# Design review: a minibinder against a Paenibacillaceae DUF1572 domain-containing protein

Target sequence: MTSTLFTTYQSAVKTRLEEMKRTAEAAIGQLEDSALAWAPEPGSNSITVIVKHMSGNMISRWTEPFTTDGEKPDRNRDAEFIHEELDRAALLDRWEHGWSLFLGQIAALREEQLLTEITIKGRSVTVIEAIEKSLYHNAYHIGQIIYIAKQYRKDQWVSLS

Starting minibinder, 63 residues: MLRKLTPAERAQAREAYEEWQENNPEYDSDVEDDEVYSQIFRHAQLDGIEGARRFIEENGLDQ

Predicted starting complex, target first:
């Protein structure tokens, strides 16, 4: 049946993902709509860009991951990296969709699937490796979101912890 | 000043990224791939396709 090691791992991943999501949302929640398009430097990504990209990445990786490539051919990746002002609700709808797919896959995960190989950009990876890559990717970008939000808010920033 | 990219400019920026990806098949890091992609498009928005090409050359991304 299911080992304690597996259930501990599954719970730890779920906890970290939920924490990351809440932390990013709390940072975004301190910002007016126009601040979401702000970037610290012209060459830097805004929160809008980062959220579009994270959403596109999660949707691509975690839609039907066992039967389709993790880089979907219909992903509009270049649109993710274009600066624009977007409606907050539209932006966050994609964000919720991406998170719901990722968290849903973690919740449905079975122990025997961890070492199953799946395909991302034509390369074979184990499910556990794909999970760890997505954790790292999300953590990296959430760190960026928080830093940009703090930089925008300055002394009006409210600590998240 | 970030310019809105024309469809032709978007296609050229994407082509430059695809050339980098083809020349660097060993990179499987989403984070590094994101950085290259975003910087190519950003430099195209800042300085046109010449800016994107300059970024690629100055950072050795066409090797």
């Amino acid at each position: 049946m299911t080992s304690t090691l597996f259930t501990t791992y599954q719970s730890a991943v779920k906890t970290r993902l939920e924490e990351m999501k809440r932390t990013a949302e709390a940072a975004i929640g301190q910002l007016e709509d126009s601040a979401l398009a702000w970037a610290p430097e012209p060459g830097s990504n805004s929160i809008t860009v980062i959220v579009k990209h994270m959403s596109g990445n999660m949707i691509s990786r975690w839609t039907e991951p066992f039967t389709t490539d993790g880089e979907k051919p219909d992903r509009n990746r270049d649109a993710e990296f274009i600066h624009e002002e977007l409606d907050r609700a539209a932006l966050l709808d994609r964000w919720e969709h991406g998170w719901s797919l990722f968290l849903g896959q973690i919740a449905a995960l079975r122990e025997e699937q961890l070492l199953t190989e799946i395909t991302i950009k034509g390369r074979s990876v184990t499910v556990i490796e794909a999970i760890e890559k997505s954790l790292y990717h999300n953590a990296y970008h959430i760190g960026q979101i928080i830093y940009i939000a703090k930089q925008y808010r300055k002394d009006q920033w409210v600590s998240l912890s | 000043m970030l310019r809105k990219l024309t469809p032709a400019e978007r296609a050229q920026a994407r082509e430059a990224y695809e050339e980098w990806q083809e020349n660097n098949p060993e990179y499987d890091s989403d984070v590094e791939d994101d950085e290259v992609y975003s910087q190519i498009f950003r430099h195209a928005q800042l300085d046109g396709i010449e800016g994107a090409r300059r970024f690629i050359e100055e950072n050795g991304l066409d090797q």

The site on this DUF1572 domain-containing protein combined a loop at P42 to N45, a patch formed by D78, F81, I82 and H83, and a basic region including R61, R77, K121, R123 and K133. Target H53, Y136, H137, Y140 and H141 added rings for packing and hydrogen bonding. The starting binder met this surface mainly through helix 2 and the acidic loop before it, with support from helix 1 and the N-terminus.

All structures and binding verdicts came from computed predictions, not measurements.

## Round 1: P25R and Q45A

P25R with Q45A was predicted to be roughly neutral for binding, so the starting design remained the running best. Binder loop position 25 kept its backbone hydrogen bond to target R123, a contact that needs no particular side chain. In helix 2, Q45 had only grazed target F81, I82 and H83, so alanine probably had little to lose.

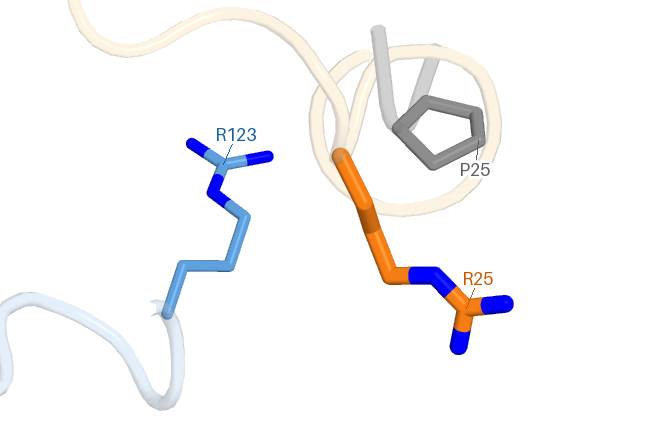
P25R beside target R123, with the old side chain in gray, the new one in orange and the target's residues in blue. The close-ups each come from a single predicted structure, whose polar contacts are dashed; the text counts only contacts that most of the models share.

## Round 2: P25A, E26R and F41L

The P25A, E26R and F41L variant was expected to bind more weakly than the running best. Binder P25 had made a backbone hydrogen bond to target R123, E26 had no lasting contact, and F41 in helix 2 had rested against target D78. The variant could not be placed reliably, and no single mutation could be blamed.

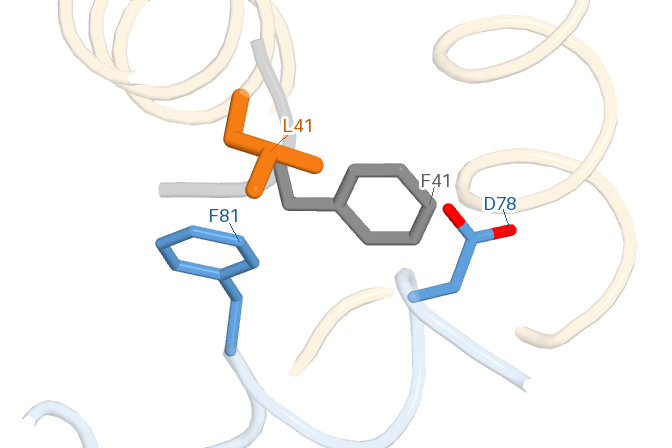
F41L with target D78 and F81.

## Round 3: F41A

For F41A, the predicted outcome was a loss of affinity. Alanine removed the ring that had lain against target D78, and no dependable binding arrangement emerged. The bulk of phenylalanine probably helped seat helix 2.

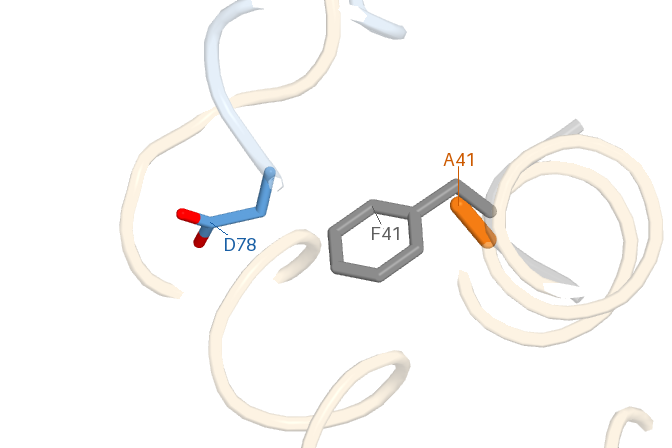
F41A laid onto the earlier design's pose, with target D78.

## Round 4: L2Y

The L2Y variant was modelled as a stronger binder and became the running best. Leucine in the binder's N-terminal loop had packed against target H83. Tyrosine kept that contact, reached target P42 and hydrogen-bonded to its backbone. A ring tipped with a hydroxyl plausibly suited a spot offering both packing surface and exposed backbone.

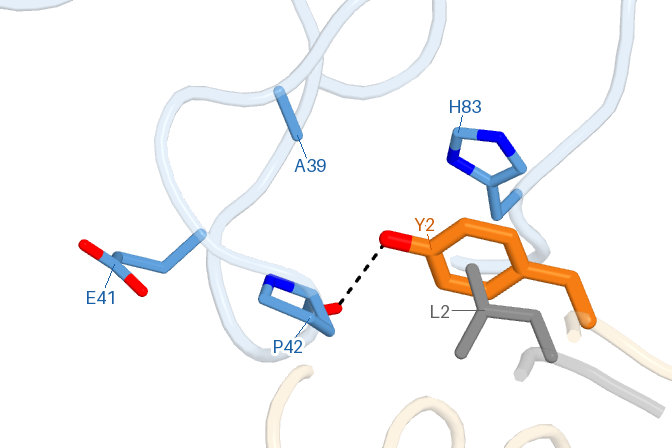
L2Y among target A39, E41, P42 and H83.

## Round 5: Y2N, R10N and L46I

The computed verdict on Y2N, R10N and L46I was detrimental. Binder N2 still touched target P42 but lost the backbone hydrogen bond and the packing against H83. In helix 1, N10 gave up arginine's contacts with target N76 and I82, while I46 in helix 2 no longer held target P42. Any of these losses could have contributed.

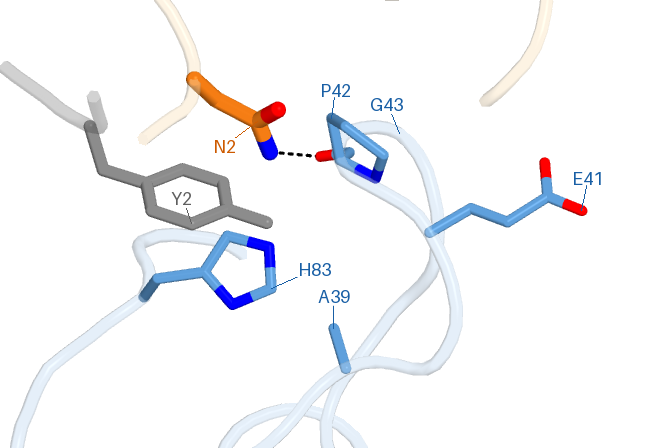
Y2N near target E41, P42, G43 and H83.

## Round 6: E35A and R42H

E35A with R42H was predicted to harm binding relative to the running best. In helix 2, E35 had hydrogen-bonded to target Y140, and R42 had lain along target P42, G43 and H83 while bonding to N45 and the F81 backbone. Both replacements shortened the binder's reach, but without a trustworthy model of the complex the cause stayed open.

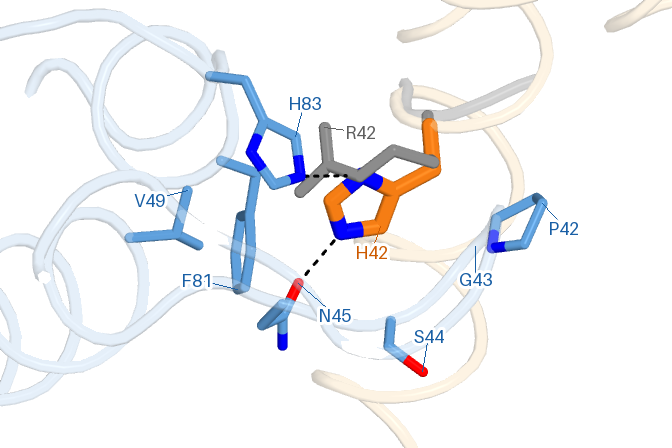
R42H with target P42, G43, N45, F81 and H83.

## Round 7: Y2R, Y37G and Q39S

The Y2R, Y37G and Q39S variant was expected to bind far more weakly than the running best. Binder Y2 had engaged target P42 and H83. In helix 2, Y37 had covered target R77, D78 and F81, and Q39 had bonded to the backbone of target G43. The variant found no convincing placement, and its mutations could not be weighed separately.

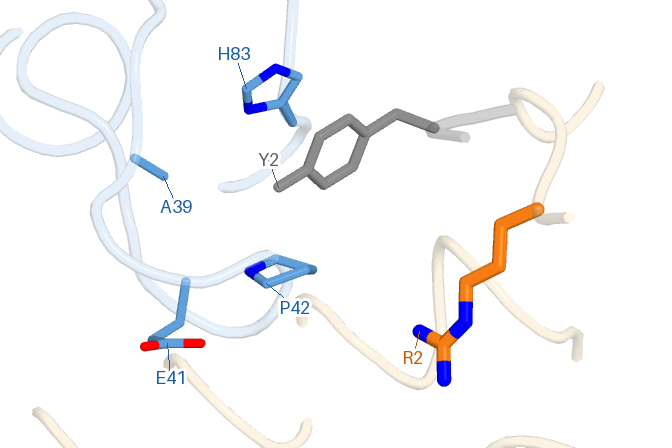
Y2R laid onto the earlier design's pose, with target A39, E41, P42 and H83.

## Round 8: V31I

For V31I, the predicted outcome was a gain of affinity, and the mutation was carried forward. At the start of helix 2, both valine and isoleucine packed against target Y136 and Y140. The unchanged partners did not explain the gain, although the extra carbon may have fitted more snugly against those rings.

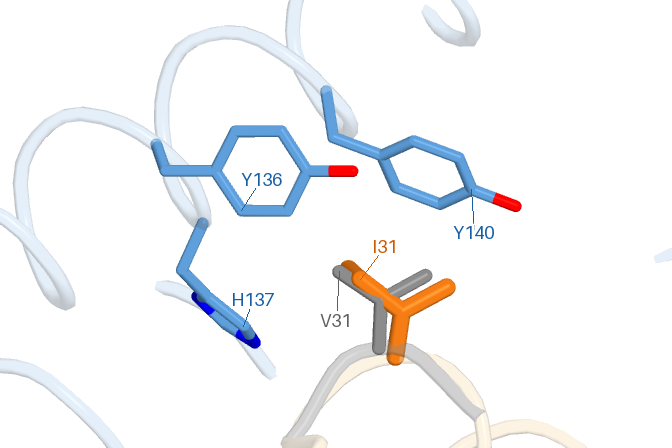
V31I with target Y136, H137 and Y140.

## Round 9: I31Y and L46I

Set against the running best, the I31Y and L46I variant was a weaker predicted binder. Binder Y31 left target Y136 and Y140 for K133, while I46 kept leucine's contact with target P42. Binder D33 also lost its salt bridges to target R77 and K121. Tyrosine may have been bulky enough to shift the binder, though L46I could have shared the blame.

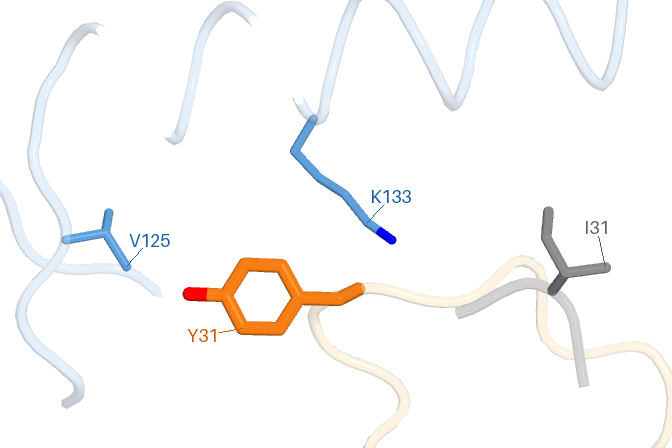
I31Y with target V125 and K133, the old binder laid onto the new pose.

## Round 10: S38A

The computed verdict on S38A was inconsequential, and serine stayed. This helix 2 residue had hydrogen-bonded to target N45 and packed against F81. Alanine kept only the packing, which suggested that the hydroxyl added little overall.

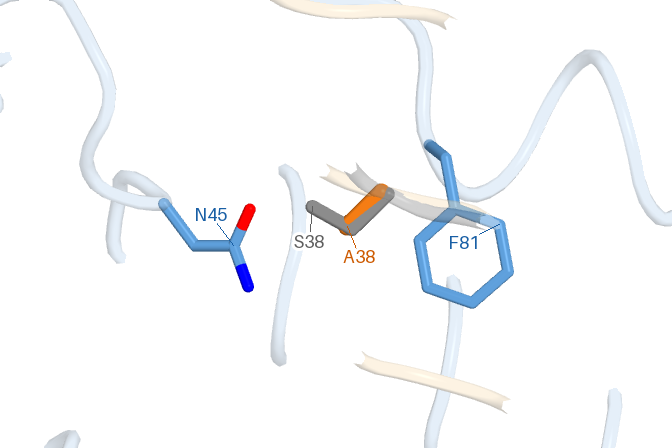
S38A with target N45 and F81.

## Round 11: Y2A

Y2A was predicted to be strongly detrimental to binding. Alanine lost the packing and backbone hydrogen bond at target P42 and only brushed H83. As a lone mutation, it pointed to the tyrosine side chain as an important anchor for the binder's N-terminus.

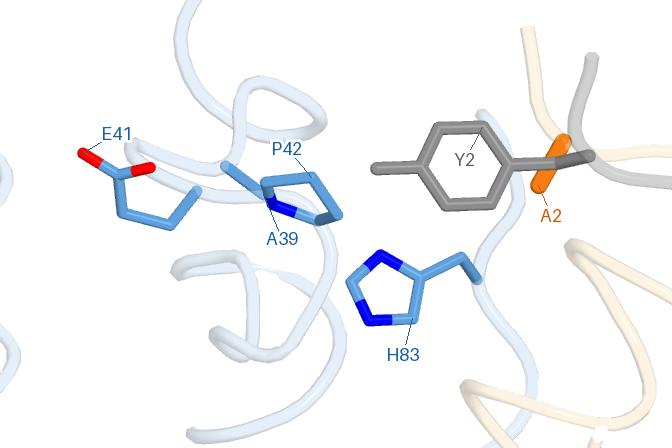
Y2A among target A39, E41, P42 and H83.

## Round 12: D28E

The D28E variant was expected to show weaker binding than the running best. Aspartate in the binder's loop had formed a salt bridge with target K133, whereas glutamate found no stable partner. The charge was unchanged, so the longer side chain probably put it in a less useful place.

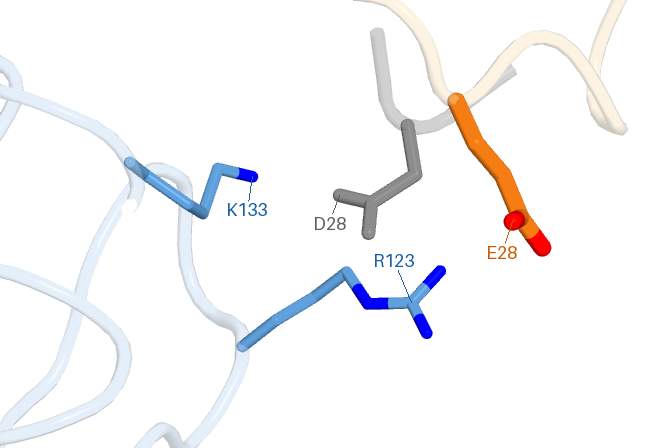
D28E with target R123 and K133.

## Round 13: S38N

For S38N, the predicted outcome was a large loss of affinity. Asparagine still met target F81 but lost the hydrogen bond to N45, and binder Y2 lost its bond to target P42 and its packing against H83. Alanine had shed the same bond to target N45 without evident cost, so crowding by the larger side chain was the likelier cause.

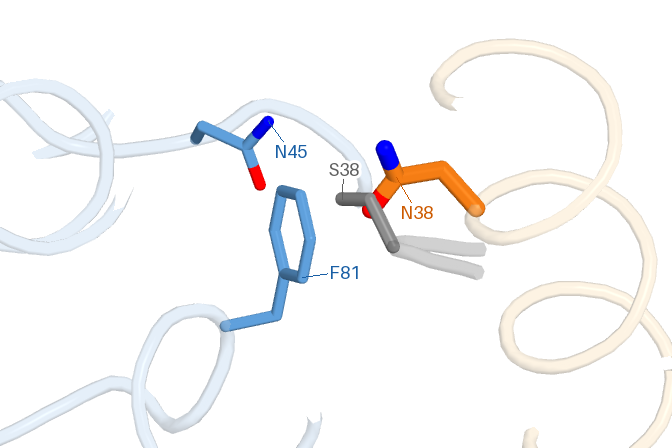
S38N with target N45 and F81.

## Round 14: S29D, R42Q and H43R

The S29D, R42Q and H43R variant was modelled as a stronger binder and became the running best. In the binder's loop, S29 had lacked a regular partner, whereas D29 formed a salt bridge with target R61 and a backbone hydrogen bond to K133. Binder Q42 kept arginine's contacts with target G43 and N45 but lost those with P42 and F81. Binder position 43, previously free, just reached target P42. Adding an acid beside the basic region was a plausible source of the gain, but it was not tested alone.

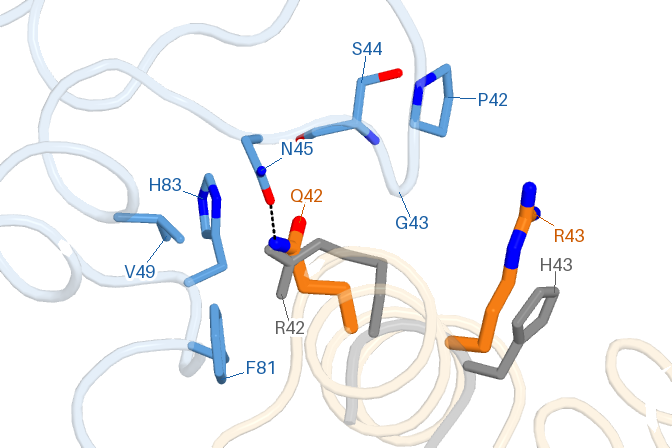
R42Q and H43R with target P42, G43, N45, F81 and H83.

## Round 15: Y2E

Relative to the running best, Y2E was predicted to be very harmful to binding. Tyrosine had by now moved its hydrogen bond to the backbone of target G43. Glutamate lost that bond, though it still touched target H83. A flexible, charged side chain apparently could not stand in for the ring and hydroxyl.

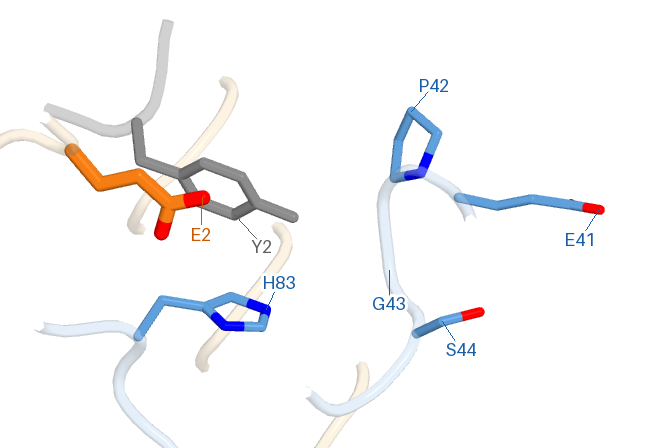
Y2E near target E41, P42, G43, S44 and H83.

## Round 16: Y2N and I31M

The Y2N and I31M variant was expected to bind much more weakly than the running best. Binder N2 kept contact with target H83 but lost the bond to G43, while M31 met target Y136, H137 and Y140 as isoleucine had. Earlier rounds made the missing tyrosine the main suspect, without clearing methionine.

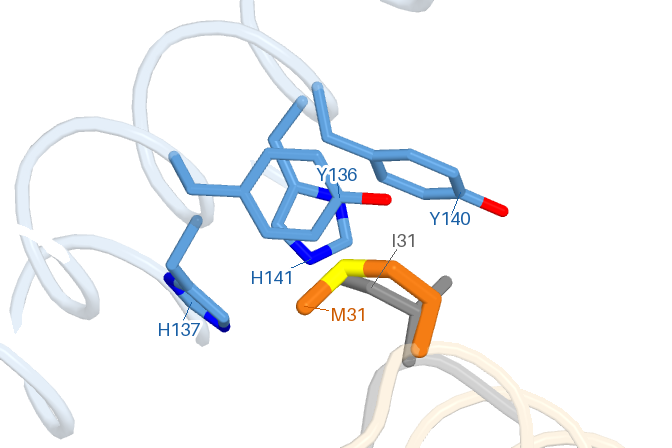
I31M with target Y136, H137, Y140 and H141.

## Round 17: S38G

For S38G, the predicted outcome was a gain of affinity, and glycine was kept. It gave up serine's hydrogen bond to target N45 and only skimmed G43, N45 and F81. Meanwhile, binder D34 gained packing and a hydrogen bond with target H141. Removing the side chain may have let helix 2 settle closer, consistent with alanine being tolerated and asparagine faring badly.

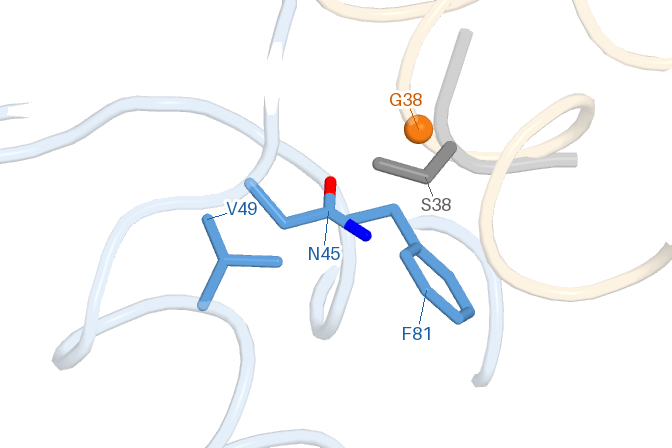
S38G with target N45, V49 and F81.

## Round 18: Y27N and Y37S

The Y27N and Y37S variant was a stronger predicted binder than the running best and replaced it. Binder Y37 had packed against target R77, D78 and F81 and hydrogen-bonded to D78. Serine kept target F81 and bonded to R77 instead. Binder position 27 made no lasting contact before or after, but neighbouring D28 gained a salt bridge to target R61, and the binder's loop added backbone hydrogen bonds to target K133 and H137. Either mutation may have let that loop reseat.

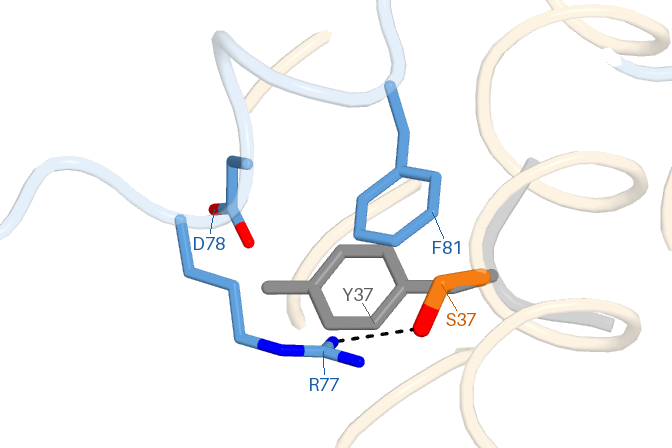
Y37S with target R77, D78 and F81.

## The final design

The round 18 variant was the overall best, with far better predicted binding than the start. It carried L2Y, Y27N, S29D, V31I, Y37S, S38G, R42Q and H43R.

Final sequence: MYRKLTPAERAQAREAYEEWQENNPENDDDIEDDEVSGQIFQRAQLDGIEGARRFIEENGLDQ

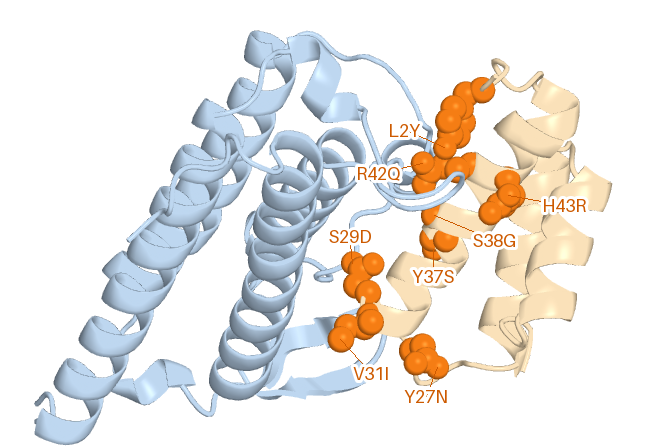
The whole final complex, with the target in pale blue, the binder in pale orange and the side chains that differ from the start as orange spheres.

## What this target wants from a binder

The predictions favored a run of aspartates facing the target's basic region. In the final model, binder D28 paired with target R61 and K121, D29 with target R61, R75 and R77, and D33 with target R77. Binder D34, never varied, also paired with target R77 and hydrogen-bonded to H53, H137, Y140 and H141.

Around those charges, the predictions favored tyrosine at binder position 2 against target H83 and the loop at P42, isoleucine at 31 against target Y140, and phenylalanine at 41 against target D78, F81 and I82. Position 38 did best as glycine. Serine at 37 and glutamine at 42 offered hydrogen bonds to target R77 and N45, though they, like binder D29, succeeded only alongside other mutations.

The clearest things to avoid, by predicted binding, were alanine or glutamate at binder position 2, alanine at 41, a longer acid at 28 and added bulk at 38. Tyrosine and methionine at 31 were also doubtful, but appeared only in combinations.